Scientist: The target is a UPF0033 domain-containing protein from Salinivibrio, possibly just one domain of it: MECQTLDLRAHVCPMALLLAKRAAASLRAGEQLVILLGDQGAKNDIPTYFTREGFTIAWLDTPASRLHVTKQ

The starting design is a nanobody: QVQLVEYGGGSVQAGGYLRLSCVASGSTLSIYYNGWYRQAPGKERELVASISRRGRTYYADSVKGRFTISRDNAKNTVYLQMNSLKPEDTAVYYCAAISVYTADGNYWGQGTQVTVSS

The two are predicted to dock like this:
Amino acid sequence: MECQTLDLRAHVCPMALLLAKRAAASLRAGEQLVILLGDQGAKNDIPTYFTREGFTIAWLDTPASRLHVTKQ
Amino acid sequence: QVQLVEYGGGSVQAGGYLRLSCVASGSTLSIYYNGWYRQAPGKERELVASISRRGRTYYADSVKGRFTISRDNAKNTVYLQMNSLKPEDTAVYYCAAISVYTADGNYWGQGTQVTVSS
Repeated sequence: MECQTLDLRAHVCPMALLLAKRAAASLRAGEQLVILLGDQGAKNDIPTYFTREGFTIAWLDTPASRLHVTKQ
Repeated sequence: QVQLVEYGGGSVQAGGYLRLSCVASGSTLSIYYNGWYRQAPGKERELVASISRRGRTYYADSVKGRFTISRDNAKNTVYLQMNSLKPEDTAVYYCAAISVYTADGNYWGQGTQVTVSS
């Protein structure tokens, strides 16, 4: 399965969150997305959103900047 | 459902000031990201200023030092104080409340026109 990348490093919330929500709406079950985050607010809130919406999430790096999400 | 209504738009000469208000009903604004966006004709809507659930603020570079966002939780209202207005600030200004928790928790006001003439 091809893993798409969404680069949100130039955005702060709520714009970053809106863009993440838009990308999530296009995912079908089993599809994946890697989200690049720079803003600290986005790093707190975007994982919260995806967890609440039932996605499987994991940080791909330390320190956290690349969030891997999978639509169940 | 959250309803947002913007007030305070209008016409002003360059160098002037306006204060926008966004009054919410149906839910408490403080559980959302609250923000002001603007859209000029032929341009994409851009984030102007936001205030997080915990009160942290953000400003676009084009308005830093001139605009101030604030929230009055008791009045369930978010404000945008706009000082030193320039003709390039002319746009329709939209208030938004964006949920961290749900995909469809994105609420927008109807917009209020701000026109700055030289």

How does it sit?

Colleague: It has no reliably predicted placement. All structures and binding outcomes here come from a model, and experiments might disagree. Residues are numbered sequentially along each chain, without an antibody numbering scheme.

Scientist: What does Ile98Val/Val100Leu do in the binder's CDR3?

Colleague: Computed binding is about the same. One greasy side chain shrinks and another grows, but the placement stays uncertain, leaving no contacts to compare. We keep the starting design.

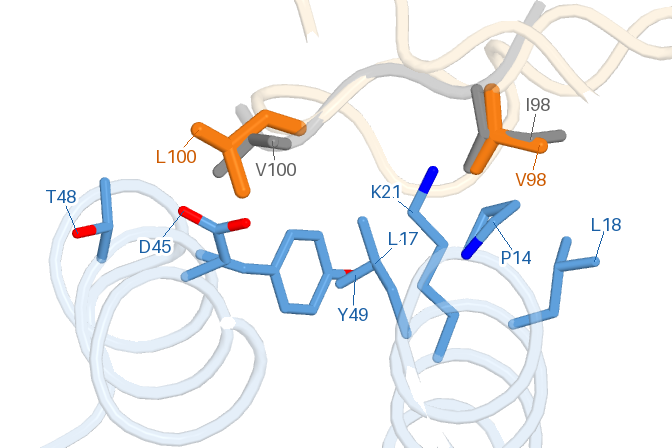
Ile98Val/Val100Leu near target Leu17, Leu18 and Thr48, with old side chains gray, new ones orange and target residues blue. Throughout, dashed lines are the polar contacts of just the one model drawn; the description keeps to bonds found in a majority of the models.

Scientist: And Tyr33Ile/Ala103Thr, in CDR1 and CDR3?

Colleague: That is predicted to improve binding, and it becomes the working design. A definite pose emerges, with Ile33 against the target's Cys13, Pro14 and Asp45. Thr103 rests on target Tyr49 and hydrogen-bonds to it and Glu53, using a hydroxyl that alanine lacks. Either change could be responsible.

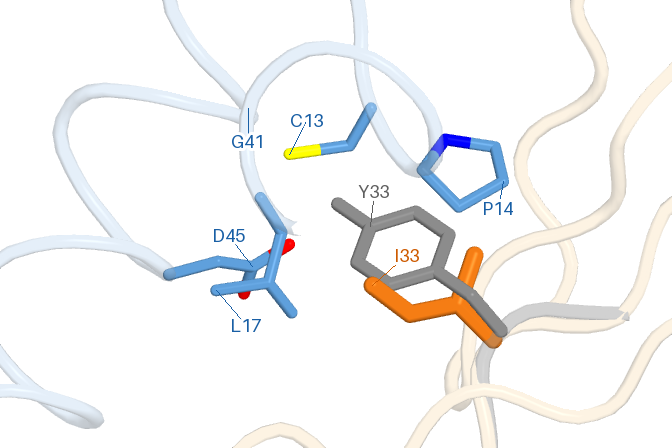
Tyr33Ile beside target Cys13, Pro14 and Asp45.

Scientist: What about Arg53Ser/Ile98Leu?

Colleague: Computed binding goes down sharply, and the pose becomes unreliable. Arg53 in CDR2 makes a salt bridge to the target's Asp45, which short, uncharged serine cannot reproduce. Ile98 lies on the target's nonpolar Pro14, Leu17 and Leu18, where leucine offers similar chemistry, so I suspect the arginine more.

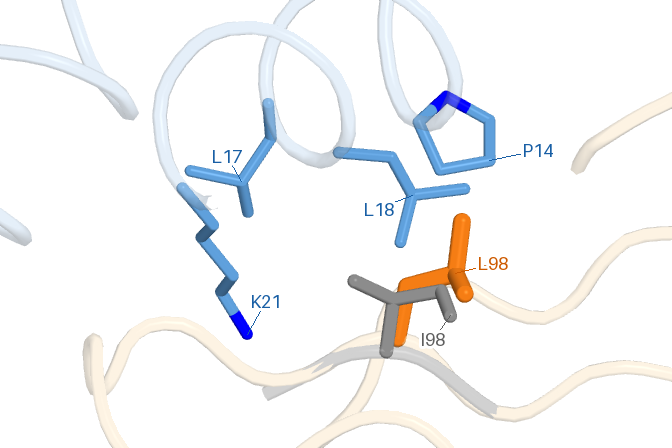
Ile98Leu, overlaid on the earlier pose, with target Pro14, Leu17 and Leu18.

Scientist: How does Arg54Tyr/Arg56His/Thr103Trp fare?

Colleague: It is inferior by the score, with no dependable placement. In the working design, Arg54 has no consistent partner and Arg56 only grazes target Gln40 and Gly41. Thr103 has more to lose: a bulky tryptophan may disrupt its hydrogen bonds to target Tyr49 and Glu53.

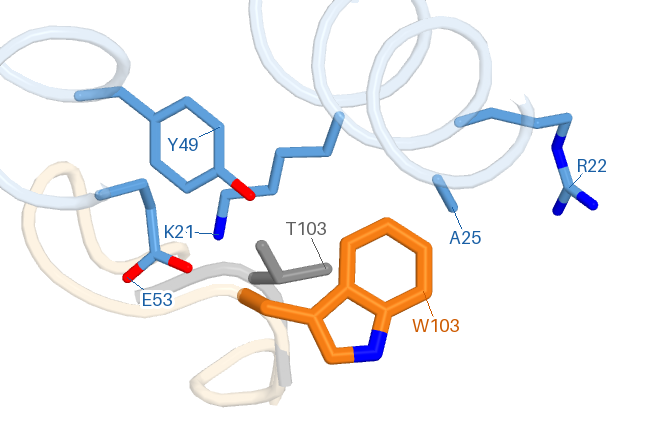
Thr103Trp near target Lys21, Tyr49 and Glu53.

Scientist: Suppose we take Ile33Tyr/Val100Leu?

Colleague: The pair is predicted to impair binding, and the model cannot settle on a pose. Ile33 fits against target Cys13, Pro14 and Asp45, and Val100 against Leu17, Asp45 and Thr48. Both replacements are larger, so crowding is plausible.

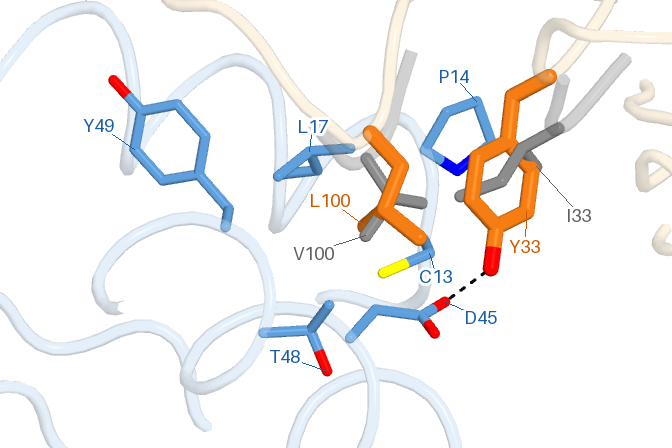
Ile33Tyr/Val100Leu with target Pro14, Leu17, Asp45 and Thr48.

Scientist: What happens with Arg56Gln/Tyr58Ile in CDR2?

Colleague: This mutant is far inferior by the score, and its placement is unresolved. Arg56 contributes little contact, while Tyr58 leans on the target's Val12. Isoleucine may cover that loop residue less well than a broad ring does, though the changes aren't separated.

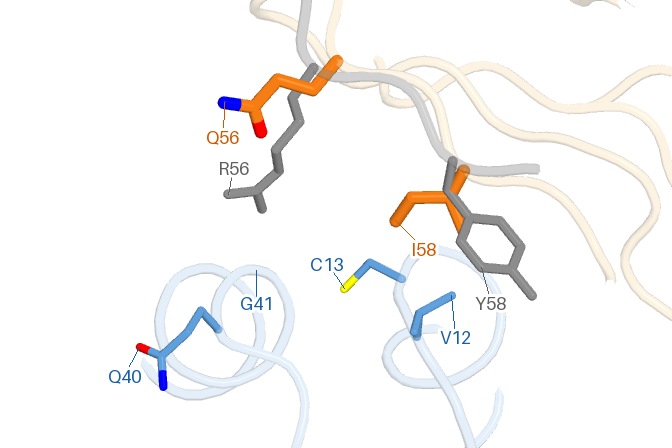
Arg56Gln/Tyr58Ile near target Val12, Gln40 and Gly41.

Scientist: And Arg54Tyr/Ile98Leu/Asn106Leu?

Colleague: Computed binding goes up, making this the working design. Tyr54 meets target Asn44, where arginine had no steady partner. Leu98 keeps the target's Pro14, Leu17 and Leu18 and adds Lys21. In CDR3, Leu106 gives up asparagine's hydrogen bond to Lys21 but covers Pro14 as well as Leu18, which plausibly suits that greasy patch.

Elsewhere, the binder's Asp104 backbone bonds to Lys21, Ile33 reaches Leu17 and Arg56 settles on Gln40. Its Tyr37, Ser50 and Tyr101 lose packing on Met15, Pro14 and Thr48, respectively. Since Tyr54 and Leu98 are tolerated here, their companion changes look likelier to explain the earlier setbacks.

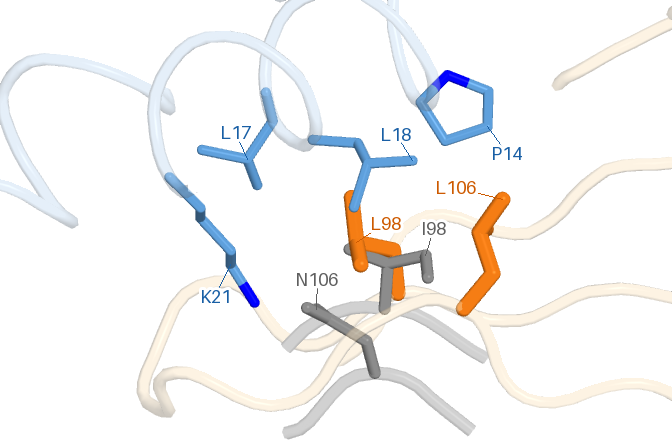
Ile98Leu/Asn106Leu with target Pro14, Leu17, Leu18 and Lys21.

Scientist: What does Ile33Ala/Leu106Phe give?

Colleague: It is predicted to diminish binding greatly, and no trustworthy pose remains. Alanine probably cannot fill Ile33's space against target Cys13, Pro14, Leu17 and Asp45. Phenylalanine's rigid ring may also fit poorly where Leu106 meets Pro14 and Leu18.

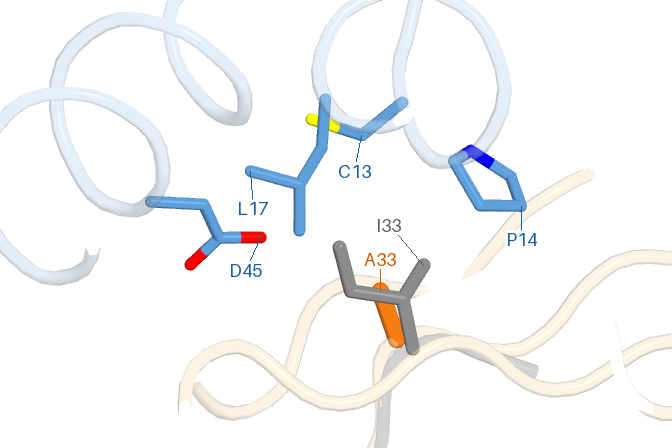
Ile33Ala beside target Cys13, Pro14, Leu17 and Asp45.

Scientist: How about Tyr32Leu/Arg56His?

Colleague: That mutant is superior by the score and is carried forward. Neither residue at binder position 32 in CDR1 touches the target consistently, and His56 rests on target Gln40 as arginine did. The contacts don't explain the gain.

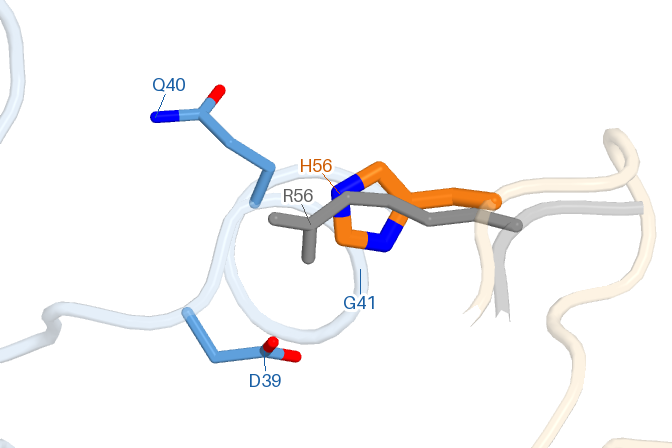
Arg56His near target Asp39, Gln40 and Gly41.

Scientist: What is the prediction for Arg53Gly/Leu106Thr?

Colleague: Computed binding goes down a long way, and the pose is uncertain. Glycine removes the salt bridge to target Asp45, while threonine offers Pro14 and Leu18 less nonpolar surface than leucine. Two supports probably weaken together.

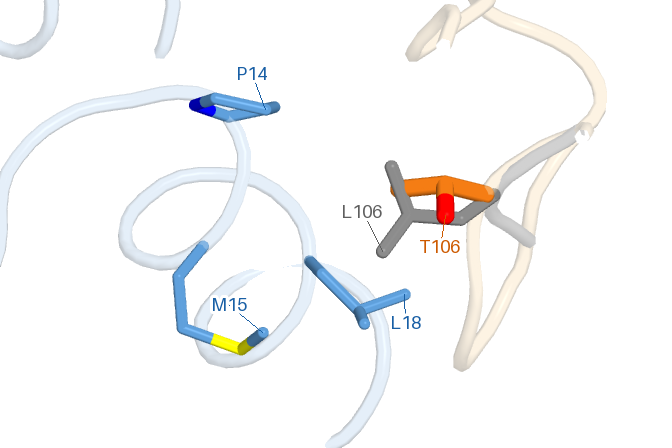
Leu106Thr, overlaid on the earlier pose, with target Pro14, Met15 and Leu18.

Scientist: And Ile33Leu/Leu106Phe?

Colleague: It is predicted to impair binding severely. Leu33 keeps target Cys13, Pro14 and Leu17 but loses Asp45, while Phe106 adds Met15 to Pro14 and Leu18. The nanobody shifts, bringing its Leu32 onto Leu17 and Tyr49, and its Leu47 onto Pro14. However, the Arg53 salt bridge breaks, Tyr54 leaves Asn44 and Tyr37 leaves Pro14. New packing apparently fails to compensate. Phe106 appears in two poor mutants, but always alongside a change at 33.

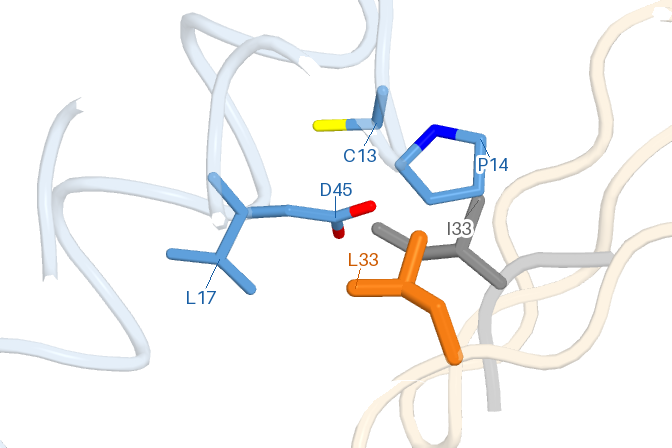
Ile33Leu with target Cys13, Pro14, Leu17 and Asp45.

Scientist: Where does Arg53Leu/His56Gln land?

Colleague: It is roughly level by the score, so the working design stays. Leu53 replaces the salt bridge with a backbone hydrogen bond involving target Asp45. Gln56 trades the target's Gln40 for Gly41 and a hydrogen bond to Asn44. The binder's Tyr54 also bonds to Thr48, and its Val100 swaps Asp45 for Tyr49, while Tyr37 loses Pro14 and Leu106 loses Leu18. So the salt bridge seems replaceable when other polar contacts form.

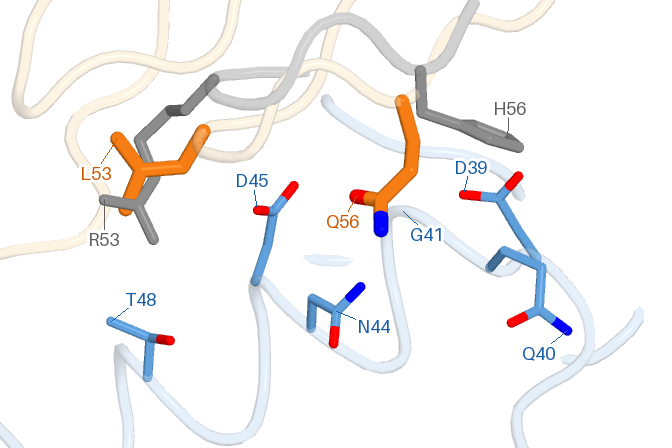
Arg53Leu/His56Gln near target Gln40, Gly41, Asn44 and Asp45.

Scientist: What about Ser50Phe/Tyr101Gln?

Colleague: Computed binding goes down steeply, with no reliable placement. Ser50 in CDR2 hydrogen-bonds to the backbone of target Cys13; phenylalanine lacks the hydroxyl and needs much more room. Glutamine also removes the CDR3 ring lying on the target's Thr48 and Arg52. Either could be costly.

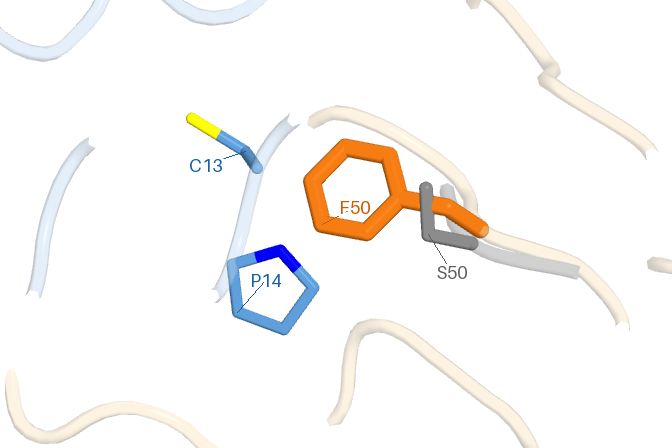
Ser50Phe, overlaid on the earlier pose, beside target Cys13 and Pro14.

Scientist: How does Ser99Arg/Thr103Ser do in CDR3?

Colleague: A large drop in binding is predicted. Arg99 keeps serine's backbone hydrogen bond to target Lys21, but puts a positive charge near that lysine. Thr103 by now only brushes target Lys21, Tyr49 and Glu53, and Ser103 has no steady contact. The binder's Leu47 gains Val12, yet Arg53 and Val100 both lose Asp45, and Leu98 loses Lys21. The damage seems to spread beyond the changed residues.

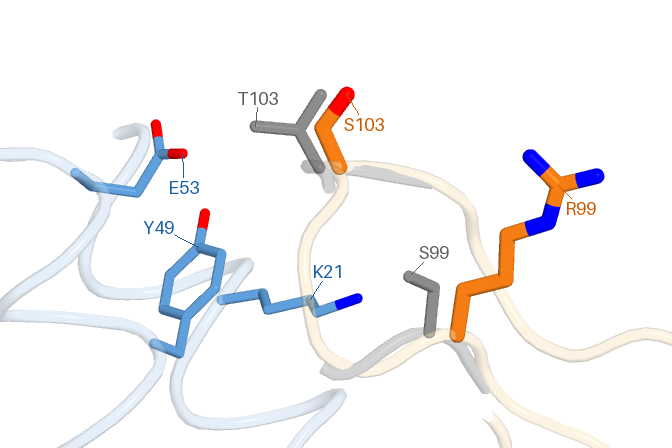
Ser99Arg/Thr103Ser with target Lys21, Tyr49 and Glu53.

Scientist: And Ile33Tyr/Arg53Ser?

Colleague: This is predicted to diminish binding. Tyr33 keeps isoleucine's partners and adds a hydrogen bond to target Asp45, but Ser53 loses the salt bridge and touches nothing consistently. The pose moves: the binder's Leu32 gains Tyr49, Leu47 gains Pro14 and Tyr54 swaps Asn44 for Thr48, while Tyr37 leaves Pro14 and Ser99 loses its bond to Lys21. Tyrosine can evidently fit at 33, though here in a less favored arrangement.

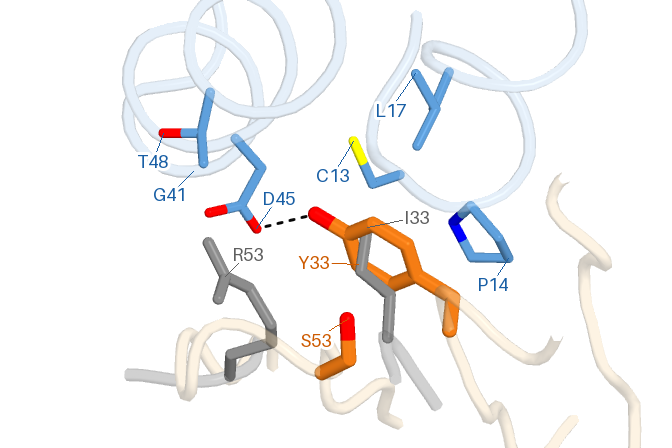
Ile33Tyr/Arg53Ser near target Cys13, Pro14, Leu17 and Asp45.

Scientist: What does Ile33Thr/Leu106Met do?

Colleague: It is predicted to boost binding and becomes the working design. Thr33 keeps target Cys13 and Pro14 but releases Leu17 and Asp45. Met106 keeps Pro14 and exchanges Leu18 for Met15, while the binder's Tyr37 loses Pro14. With contacts thinning, the gain has no obvious explanation. Threonine retains isoleucine's branching and methionine is flexible, so perhaps they fit with less strain.

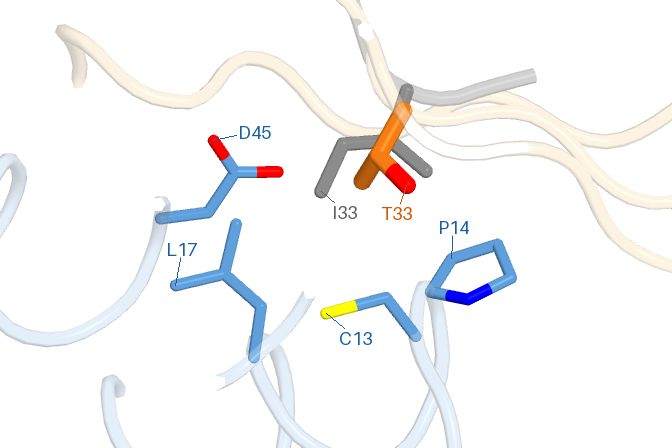
Ile33Thr beside target Cys13, Pro14, Leu17 and Asp45.

Scientist: Which design is best overall?

Colleague: That last one. It is far superior to the start by the score and has a confidently predicted interface. It carries Tyr32Leu/Tyr33Thr/Arg54Tyr/Arg56His/Ile98Leu/Ala103Thr/Asn106Met: QVQLVEYGGGSVQAGGYLRLSCVASGSTLSILTNGWYRQAPGKERELVASISRYGHTYYADSVKGRFTISRDNAKNTVYLQMNSLKPEDTAVYYCAALSVYTTDGMYWGQGTQVTVSS

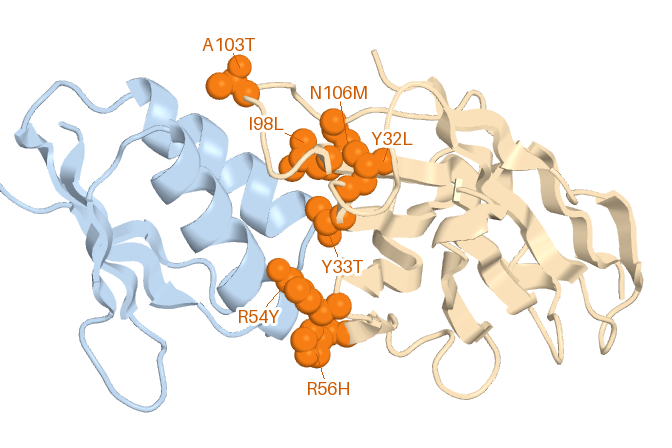
The final complex, with the target pale blue, the binder pale orange and side chains that differ from the start as orange spheres.

Scientist: So what does this target want from a binder?

Colleague: The predictions favor medium-sized nonpolar side chains over its helical patch from Pro14 to Leu18: leucine at binder position 98, valine at 100 and methionine or leucine at 106. They also favor a compact, branched threonine or isoleucine at 33, against target Cys13 and Pro14.

Around that core, the binder's Ser50 bonds to the Cys13 backbone and its Arg53 pairs with Asp45. Backbone hydrogen bonds from binder residues 99, 102 and 104 hold target Lys21, so the shape of CDR3 probably matters. Rings supply further packing: the binder's Tyr54 on Asn44, His56 on Gln40, Tyr58 on Val12, and Tyr101 on Thr48 and Arg52, with a backbone bond to Arg52 too.

The predictions disfavor serine or glycine at 53, bulky rings at 33, 50, 103 or 106, threonine at 106, arginine at 99, and losing the tyrosines at 58 and 101. Every mutant combines changes, so each warning is an inference. Overall, the model favors side chains that preserve this pose over those that add contacts while shifting it.